# Interface mutations in a minibinder against interleukin-18

The target was an artiodactyl interleukin-18: MAAEPVEDNCISFVEMKFINNTLYFVAENDEDLESDYFGKLEPKFSVIRNLNDQVLFINQGSQPVFEDMPDSDCSDNAPQTIFIICMYKDSLTRGLAVTISVHFKKISTLSCKNKILSFKEMSPPDNIDDEGNDIIFFQRSVPGHDDKIQFESSLYKGYFLACKKENDIFKLILKEKDENGDKSVMFTVQNKN

The starting design was a 63-residue minibinder: GLKLKRFTQEITEERYELLKFFLIFGIPIAVKLPGQPPAPAKLRLEREGDRYTQILEAEVEDN

Co-folded model of the target and the binder:
């Protein structure tokens, strides 16, 4: 498309529908009167990195840790480096609700029950039905850093996934976010689909 | 015939933040206008202070 677009200020797209892995913006005056429909978004296979570009992976003890990995090593260590992120539309007005799972031996889903991270042997649910859940996180952008993401617990308000160095090991933990610019709760997510 | 159009509208901060996540995950975008099939679109987002702008571009029927 080489031609410059023509601006059209008469049409507004208030309603959105997610159907078959496509987000539709619906013109306000469209005669389609079906209620808003958002199914579960197609799962995304992602590599998650902290701000030091260390890759999140599940070690042999089934613990989530961060390590320096070149891209080739990251690929060679699949599926331990590939996280399944499912997005849920029924929470779009409160933020983007997600589950974070891994397929290492069996499908396991990240839980923050009692403020302790662990992987529960379960598949991501098809639907979520309340505001707080130990496997649901709100994926939030970082003010001033459009390419960076935080994950806030839906169960423990103000608590975020974070990278913490303990005894020369960089662990994924749940922590209460420090004020302004807490880089330990910031991540990048690289889609591999 | 099809014509490339741009639809610009101011949106809430909540909608802006939500749409950023759809962009990060590379979700395909489409627009649906009355009397036409859905058309593939490109979404861009802009922020200026407390103003948040949704910009959609798509080839659509002019009538």
């Amino acid at each position: 498309m080489a031609a410059e677009p023509v601006e059209d200020n008469c049409i507004s797209f208030v309603e959105m529908k997610f159907i078959n892995n496509t987000l539709y913006f619906v013109a306000e005056n469209d005669e389609d009167l079906e209620s808003d429909y958002f199914g579960k978004l197609e799962p995304k296979f992602s590599v998650i990195r902290n701000l030091n570009d260390q890759v999140l992976f599940i070690n042999q003890g089934s613990q989530p840790v961060f390590e320096d990995m070149p891209d080739s090593d990251c690929s060679d260590n699949a599926p331990q480096t590939i996280f399944i992120i499912c997005m849920y539309k029924d929470s779009l007005t409160r933020g983007l609700a997600v589950t974070i799972s891994v397929h290492f031996k069996k499908i396991s889903t990240l839980s923050c029950k009692n403020k302790i991270l662990s992987f529960k042997e379960m598949s991501p649910p098809d639907n979520i039905d309340d505001e707080g859940n130990d496997i649901i996180f709100f994926q939030r952008s970082v003010p001033g850093h459009d390419d960076k993401i935080q994950f806030e617990s839906s169960l423990y308000k103000g608590y975020f996934l974070a990278c913490k160095k303990e005894n020369d090991i960089f662990k994924l933990i749940l922590k209460e976010k420090d004020e302004n610019g807490d880089k330990s709760v910031m991540f990048t997510v690289q889609n591999k689909n | 015939g099809l014509k490339l159009k741009r639809f610009t509208q101011e949106i809430t901060e909540e909608r802006y933040e939500l749409l950023k996540f759809f962009l990060i995950f590379g979700i395909p975008i489409a627009v649906k206008l009355p009397g036409q099939p859905p058309a593939p679109a490109k979404l861009r987002l802009e922020r200026e202070g407390d103003r948040y702008t949704q910009i959609l571009e798509a080839e659509v029927e002019d009538n």

In the starting model, the binder's first strand paired with target V6 and D8, and its second with target L23, F25 and A27. Its helix lay between a hydrophobic surface, including target L23, M87 and L96, and the more polar target segment Q139–D146. All structures and outcomes were computed, and none was measured in an assay. Each trial mutated the parent sequence, the best design up to that point.

## Trial 1: F21E and V31I

Compared with the parent sequence, the binder carrying F21E and V31I showed essentially no change in predicted affinity, and neither mutation was kept. Binder F21 had rested against target L96, Q139, R140 and S141, whereas glutamate found no stable partner. Position 31 still touched target F13. The contacts did not explain why losing the ring cost so little.

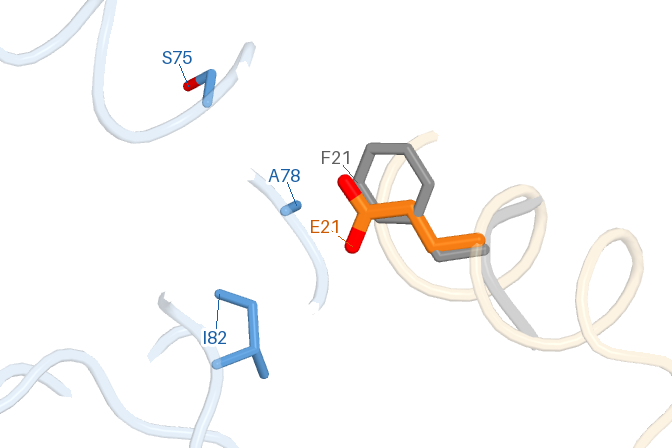
F21E, with the old binder overlaid on the new pose, the old side chain gray, the new orange, and target S75, A78 and I82 blue. The close-ups each come from a single predicted structure, whose polar contacts are dashed; a bond that most other predictions lack is treated as absent in the text.

## Trial 2: F21L

When F21L was introduced, predicted binding improved greatly, and the variant became the parent sequence. Leucine retained target L96, Q139, R140 and S141 as neighbours. Binder E17 gained a backbone hydrogen bond to target S141, and binder K20 bonded to the backbone of target V142. The smaller hydrophobic side chain may have let the helix settle better against this loop.

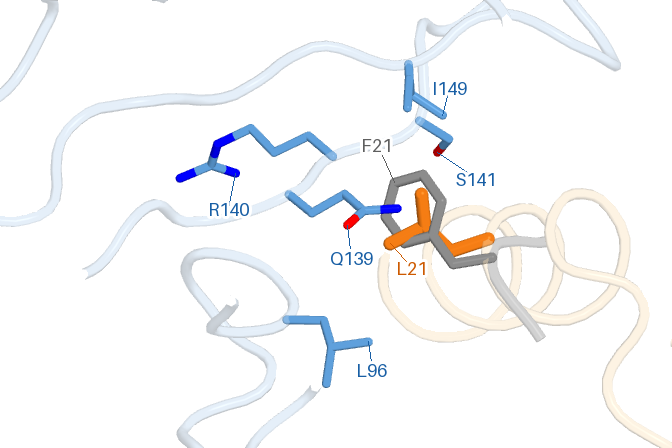
F21L beside target L96, Q139, R140, S141 and I149.

## Trial 3: K20S

With K20S, the binder was predicted to bind far more loosely. Lysine had lain against target S141 and D146 and hydrogen-bonded to the backbone of target V142 and H145. Serine, probably too short to reach, made no lasting contact, and binder E17 also lost its hold on the loop.

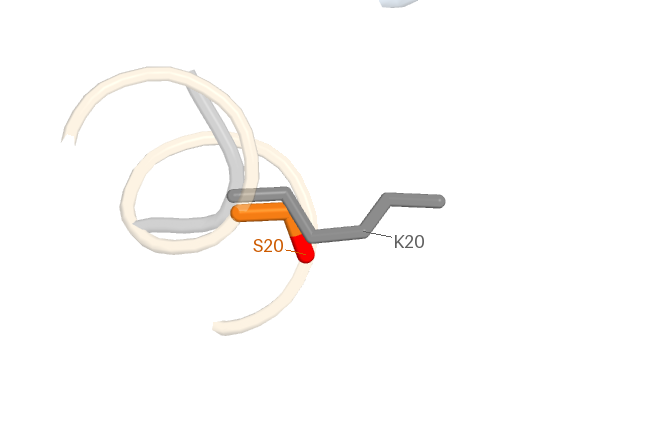
K20S, with the old binder overlaid on the new pose and no target residue near enough to draw.

## Trial 4: E17L

Introduced into the parent sequence, E17L produced a large loss in modelled binding. Leucine kept the backbone bond to target S141 and the contact with target P143, but could not replace glutamate's side-chain hydrogen bond to S141. Binder K20 lost its bonds to the target backbone despite gaining a salt bridge, suggesting that the two positions gripped the loop together.

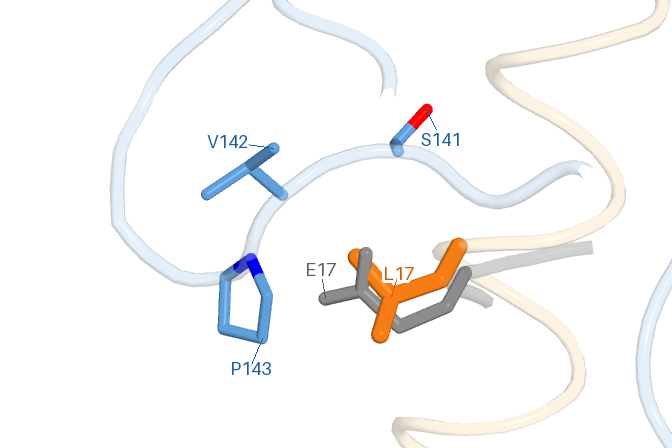
E17L beside target S141, V142 and P143.

## Trial 5: L21E and I27L

Against the parent sequence, L21E with I27L lost heavily on predicted binding. Binder E21 hydrogen-bonded to target S141 but left target L96 and Q139, while binder E17 lost its own bonds to S141. Binder L27 reached target F18 and M87. A charge may have suited leucine's partly hydrophobic site poorly, although the two mutations were not separated.

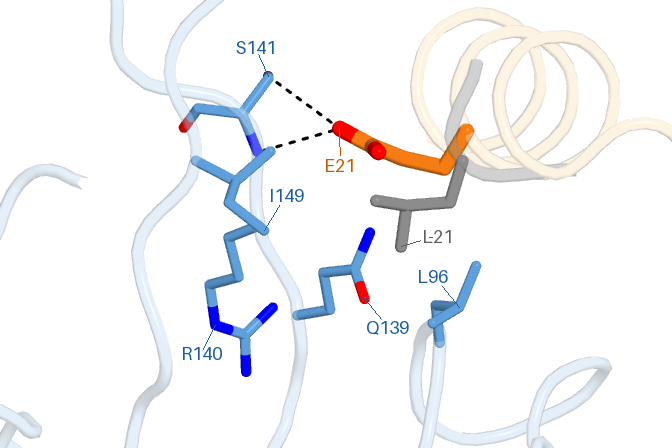
L21E beside target L96, Q139, R140, S141 and I149.

## Trial 6: K20Y

The binder carrying K20Y showed a large loss of predicted affinity. Tyrosine kept none of lysine's loop contacts, and binder L18 and L21 met target F45, suggesting a displaced helix. Taken with K20S, this implied that bulk could not substitute for a flexible chain ending in a charged hydrogen-bond donor.

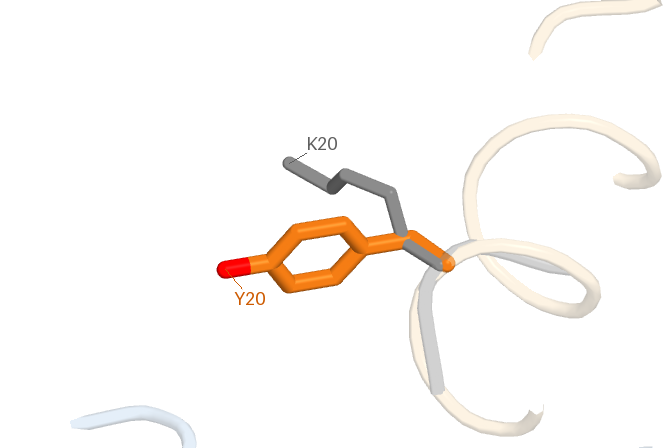
K20Y, with the old binder overlaid on the new pose and no target residue near enough to draw.

## Trial 7: K32V and L56F

When K32V and L56F were introduced, computed binding weakened sharply. Binder V32 preserved the strand pairing but lost lysine's salt bridges to target D30 and D32. Binder F56 touched target F13 and F25, as leucine had. Either the missing charge or the added bulk could have contributed.

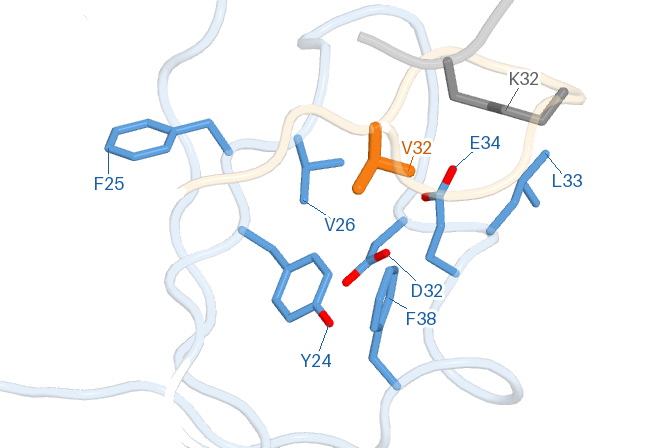
K32V beside target Y24, F25, V26, D32 and L33.

## Trial 8: R6T and V31A

With R6T and V31A, the binder was expected to bind more loosely. Binder R6 had lain along target P5 and E7 and paired with the backbone of V6 and D8, whereas threonine only grazed this segment. Binder A31 still reached target F13. Weaker strand pairing was a plausible cause, though not an isolated one.

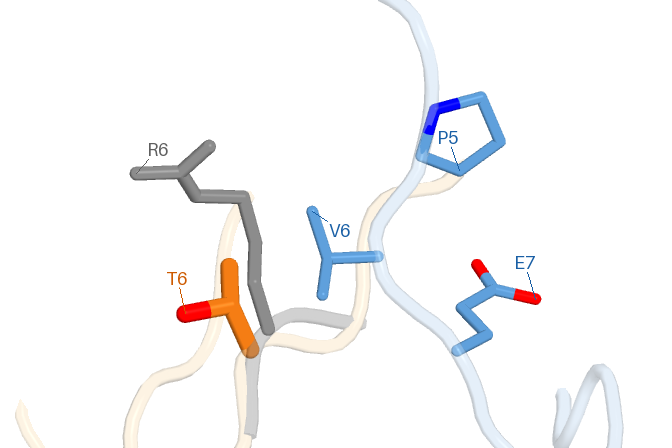
R6T beside target P5, V6 and E7.

## Trial 9: F22A

F22A produced a large loss in predicted binding. The binder's ring had nestled against target F18 and L23, while alanine merely brushed L23. Binder F25 also lost its backbone hydrogen bond to target K44. The truncation probably left a hydrophobic patch poorly covered.

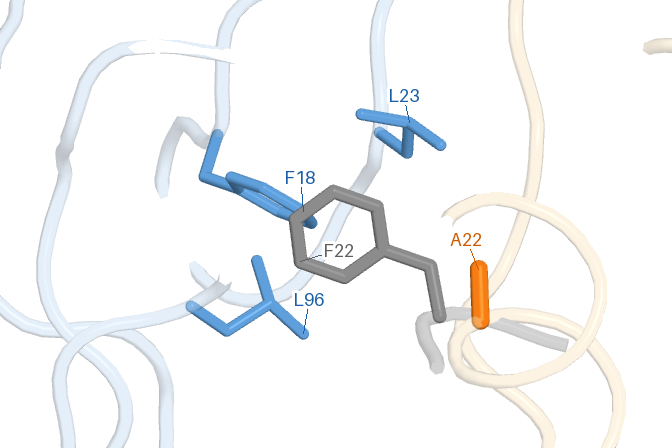
F22A beside target F18, L23 and L96.

## Trial 10: Q9L and A30F

Q9L with A30F fell far behind the parent sequence on modelled binding. Binder L9 touched target V14 but lacked glutamine's hydrogen bond to the backbone of target F13. Binder F30 maintained the strand pairing and extended from target Y24 to T22, which lost contact with binder P28. The missing bond, crowding along the strand, or both may have been responsible.

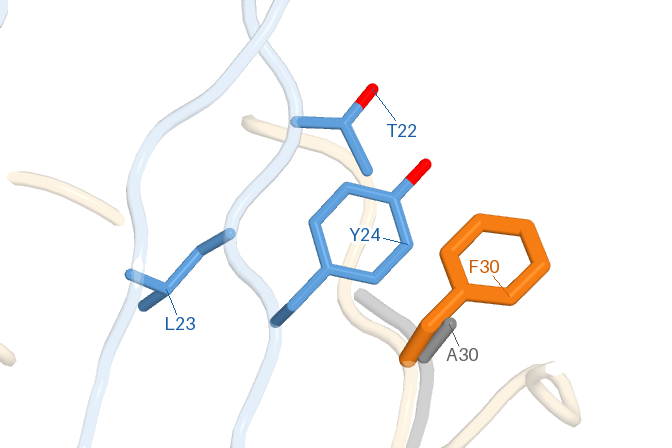
A30F beside target T22, L23 and Y24.

## Trial 11: R15I and L21Q

The binder carrying R15I and L21Q showed a loss of predicted affinity. Binder I15 still touched target M16 but lacked arginine's bonds to the backbone of target F13 and V14. Binder Q21 hydrogen-bonded to target Q139 and S141, while binder E17 lost its backbone bond to S141. As with L21E, a polar residue here may have disturbed its neighbour's grip.

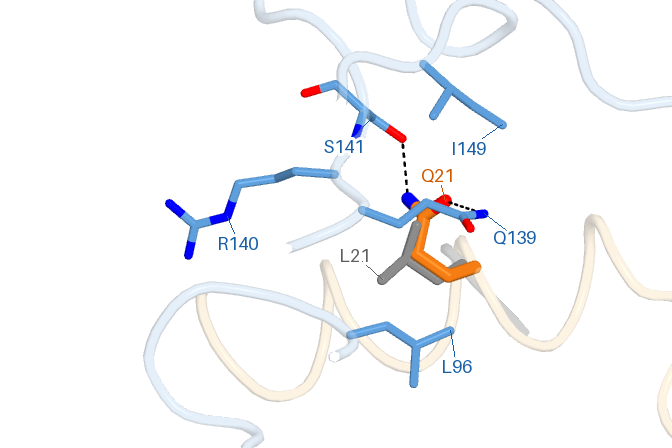
L21Q beside target L96, Q139, R140, S141 and I149.

## Trial 12: L4D and R15T

When L4D and R15T were introduced, predicted binding improved, and both joined F21L in the parent sequence. Binder D4 kept leucine's contact with target P5 and its pairing with target V6. Binder T15 gave up arginine's hydrogen bonds and only skimmed target M16. Those bonds thus appeared dispensable, but the contacts did not account for the gain.

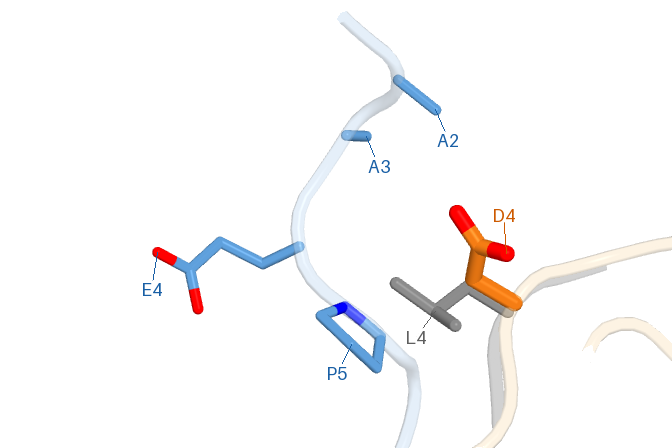
L4D beside target A2, A3, E4 and P5.

## Trial 13: P34H and E57Y

With P34H and E57Y, the binder was predicted to bind much as before, and neither was retained. Binder H34 exchanged proline's contact with target A27 for hydrogen bonds to target N29 and D30, while binder Y57 met target P5 more fully. These added contacts brought no evident net benefit.

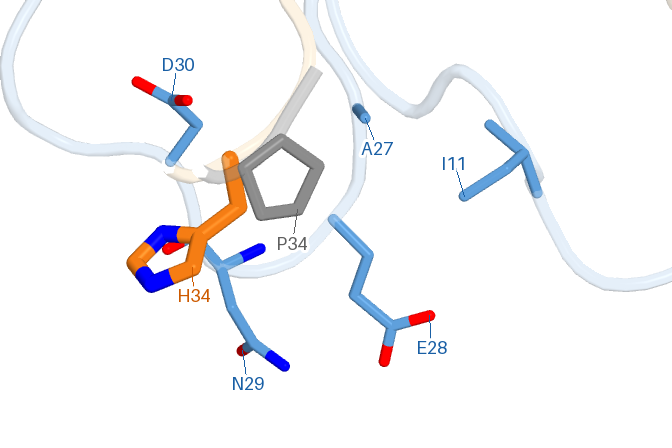
P34H beside target I11, A27, E28, N29 and D30.

## Trial 14: Q9Y and Q54F

Q9Y and Q54F together produced a loss in computed binding. Binder Y9 bonded to the backbone of target I11 instead of F13, and position 54 remained against target F25. Binder D4 and K5 lost contacts with the target's N-terminal segment, so the larger residues may have shifted the first strand.

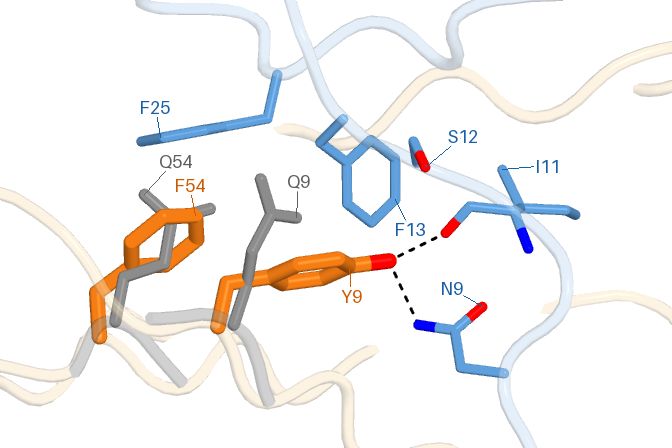
Q9Y and Q54F beside target N9, I11, S12, F13 and F25.

## Trial 15: A30L and N63T

Against the parent sequence, A30L with N63T lost by a wide margin on predicted binding. Binder L30 kept the strand pairing and the contact with target Y24, and position 63 had no persistent partner before or after. As with A30F, target T22 passed from binder P28 to I27, hinting that bulk at position 30 distorted the preceding loop.

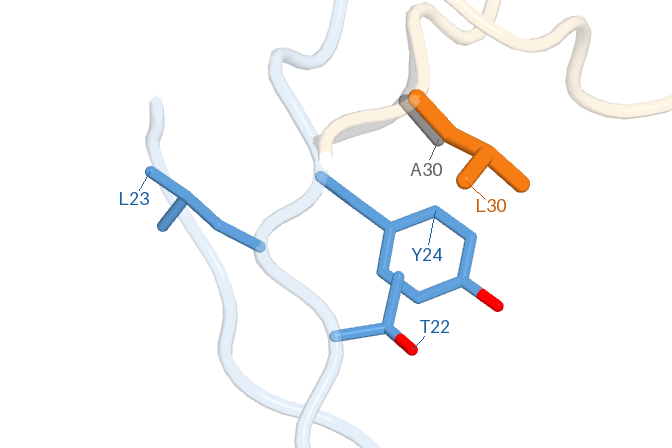
A30L beside target T22, L23 and Y24.

## Trial 16: K5F

The binder carrying K5F showed lower predicted affinity than the parent sequence. Phenylalanine traded a salt bridge to target D8 for contacts with target I11 and F13, and binder R6 and F7 also parted from D8. The charge pair had probably helped to align the strand.

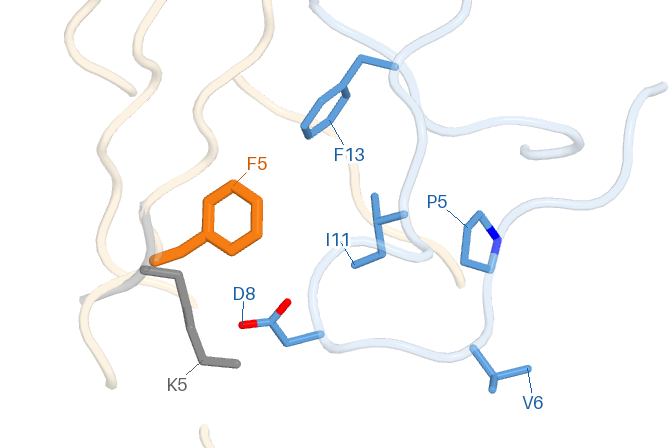
K5F beside target P5, V6, D8, I11 and F13.

## The resulting design

The best design carried L4D, R15T and F21L and was predicted to bind far better than the starting design.

Its sequence was: GLKDKRFTQEITEETYELLKLFLIFGIPIAVKLPGQPPAPAKLRLEREGDRYTQILEAEVEDN

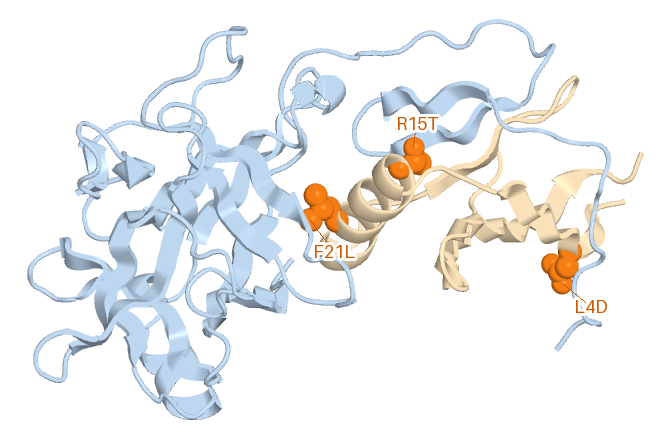
The final complex, with the target pale blue, the binder pale orange, and the L4D, R15T and F21L side chains as orange spheres.

## What the target wanted from a binder

On the binder's helix, the predictions favoured polar partners for the target's S141–D146 loop: a hydrogen-bonding glutamate at 17 and a long, charged lysine at 20. Beside them, leucine at 21 fared better than phenylalanine or the variants carrying polar residues, while position 22 preferred a large hydrophobic ring to alanine. Binder I24 and F25 covered further target surface but were never varied.

Along the binder's strands, the predictions favoured intact backbone pairing, lysines at 5 and 32 facing target aspartates, arginine at 6, a hydrogen-bonding glutamine at 9 and a small residue at 30. Of these, only position 5 was mutated alone, so the others were less certain. The models argued against removing those charge pairs, crowding the paired strands, or exchanging the helix's polar anchors for hydrophobic side chains.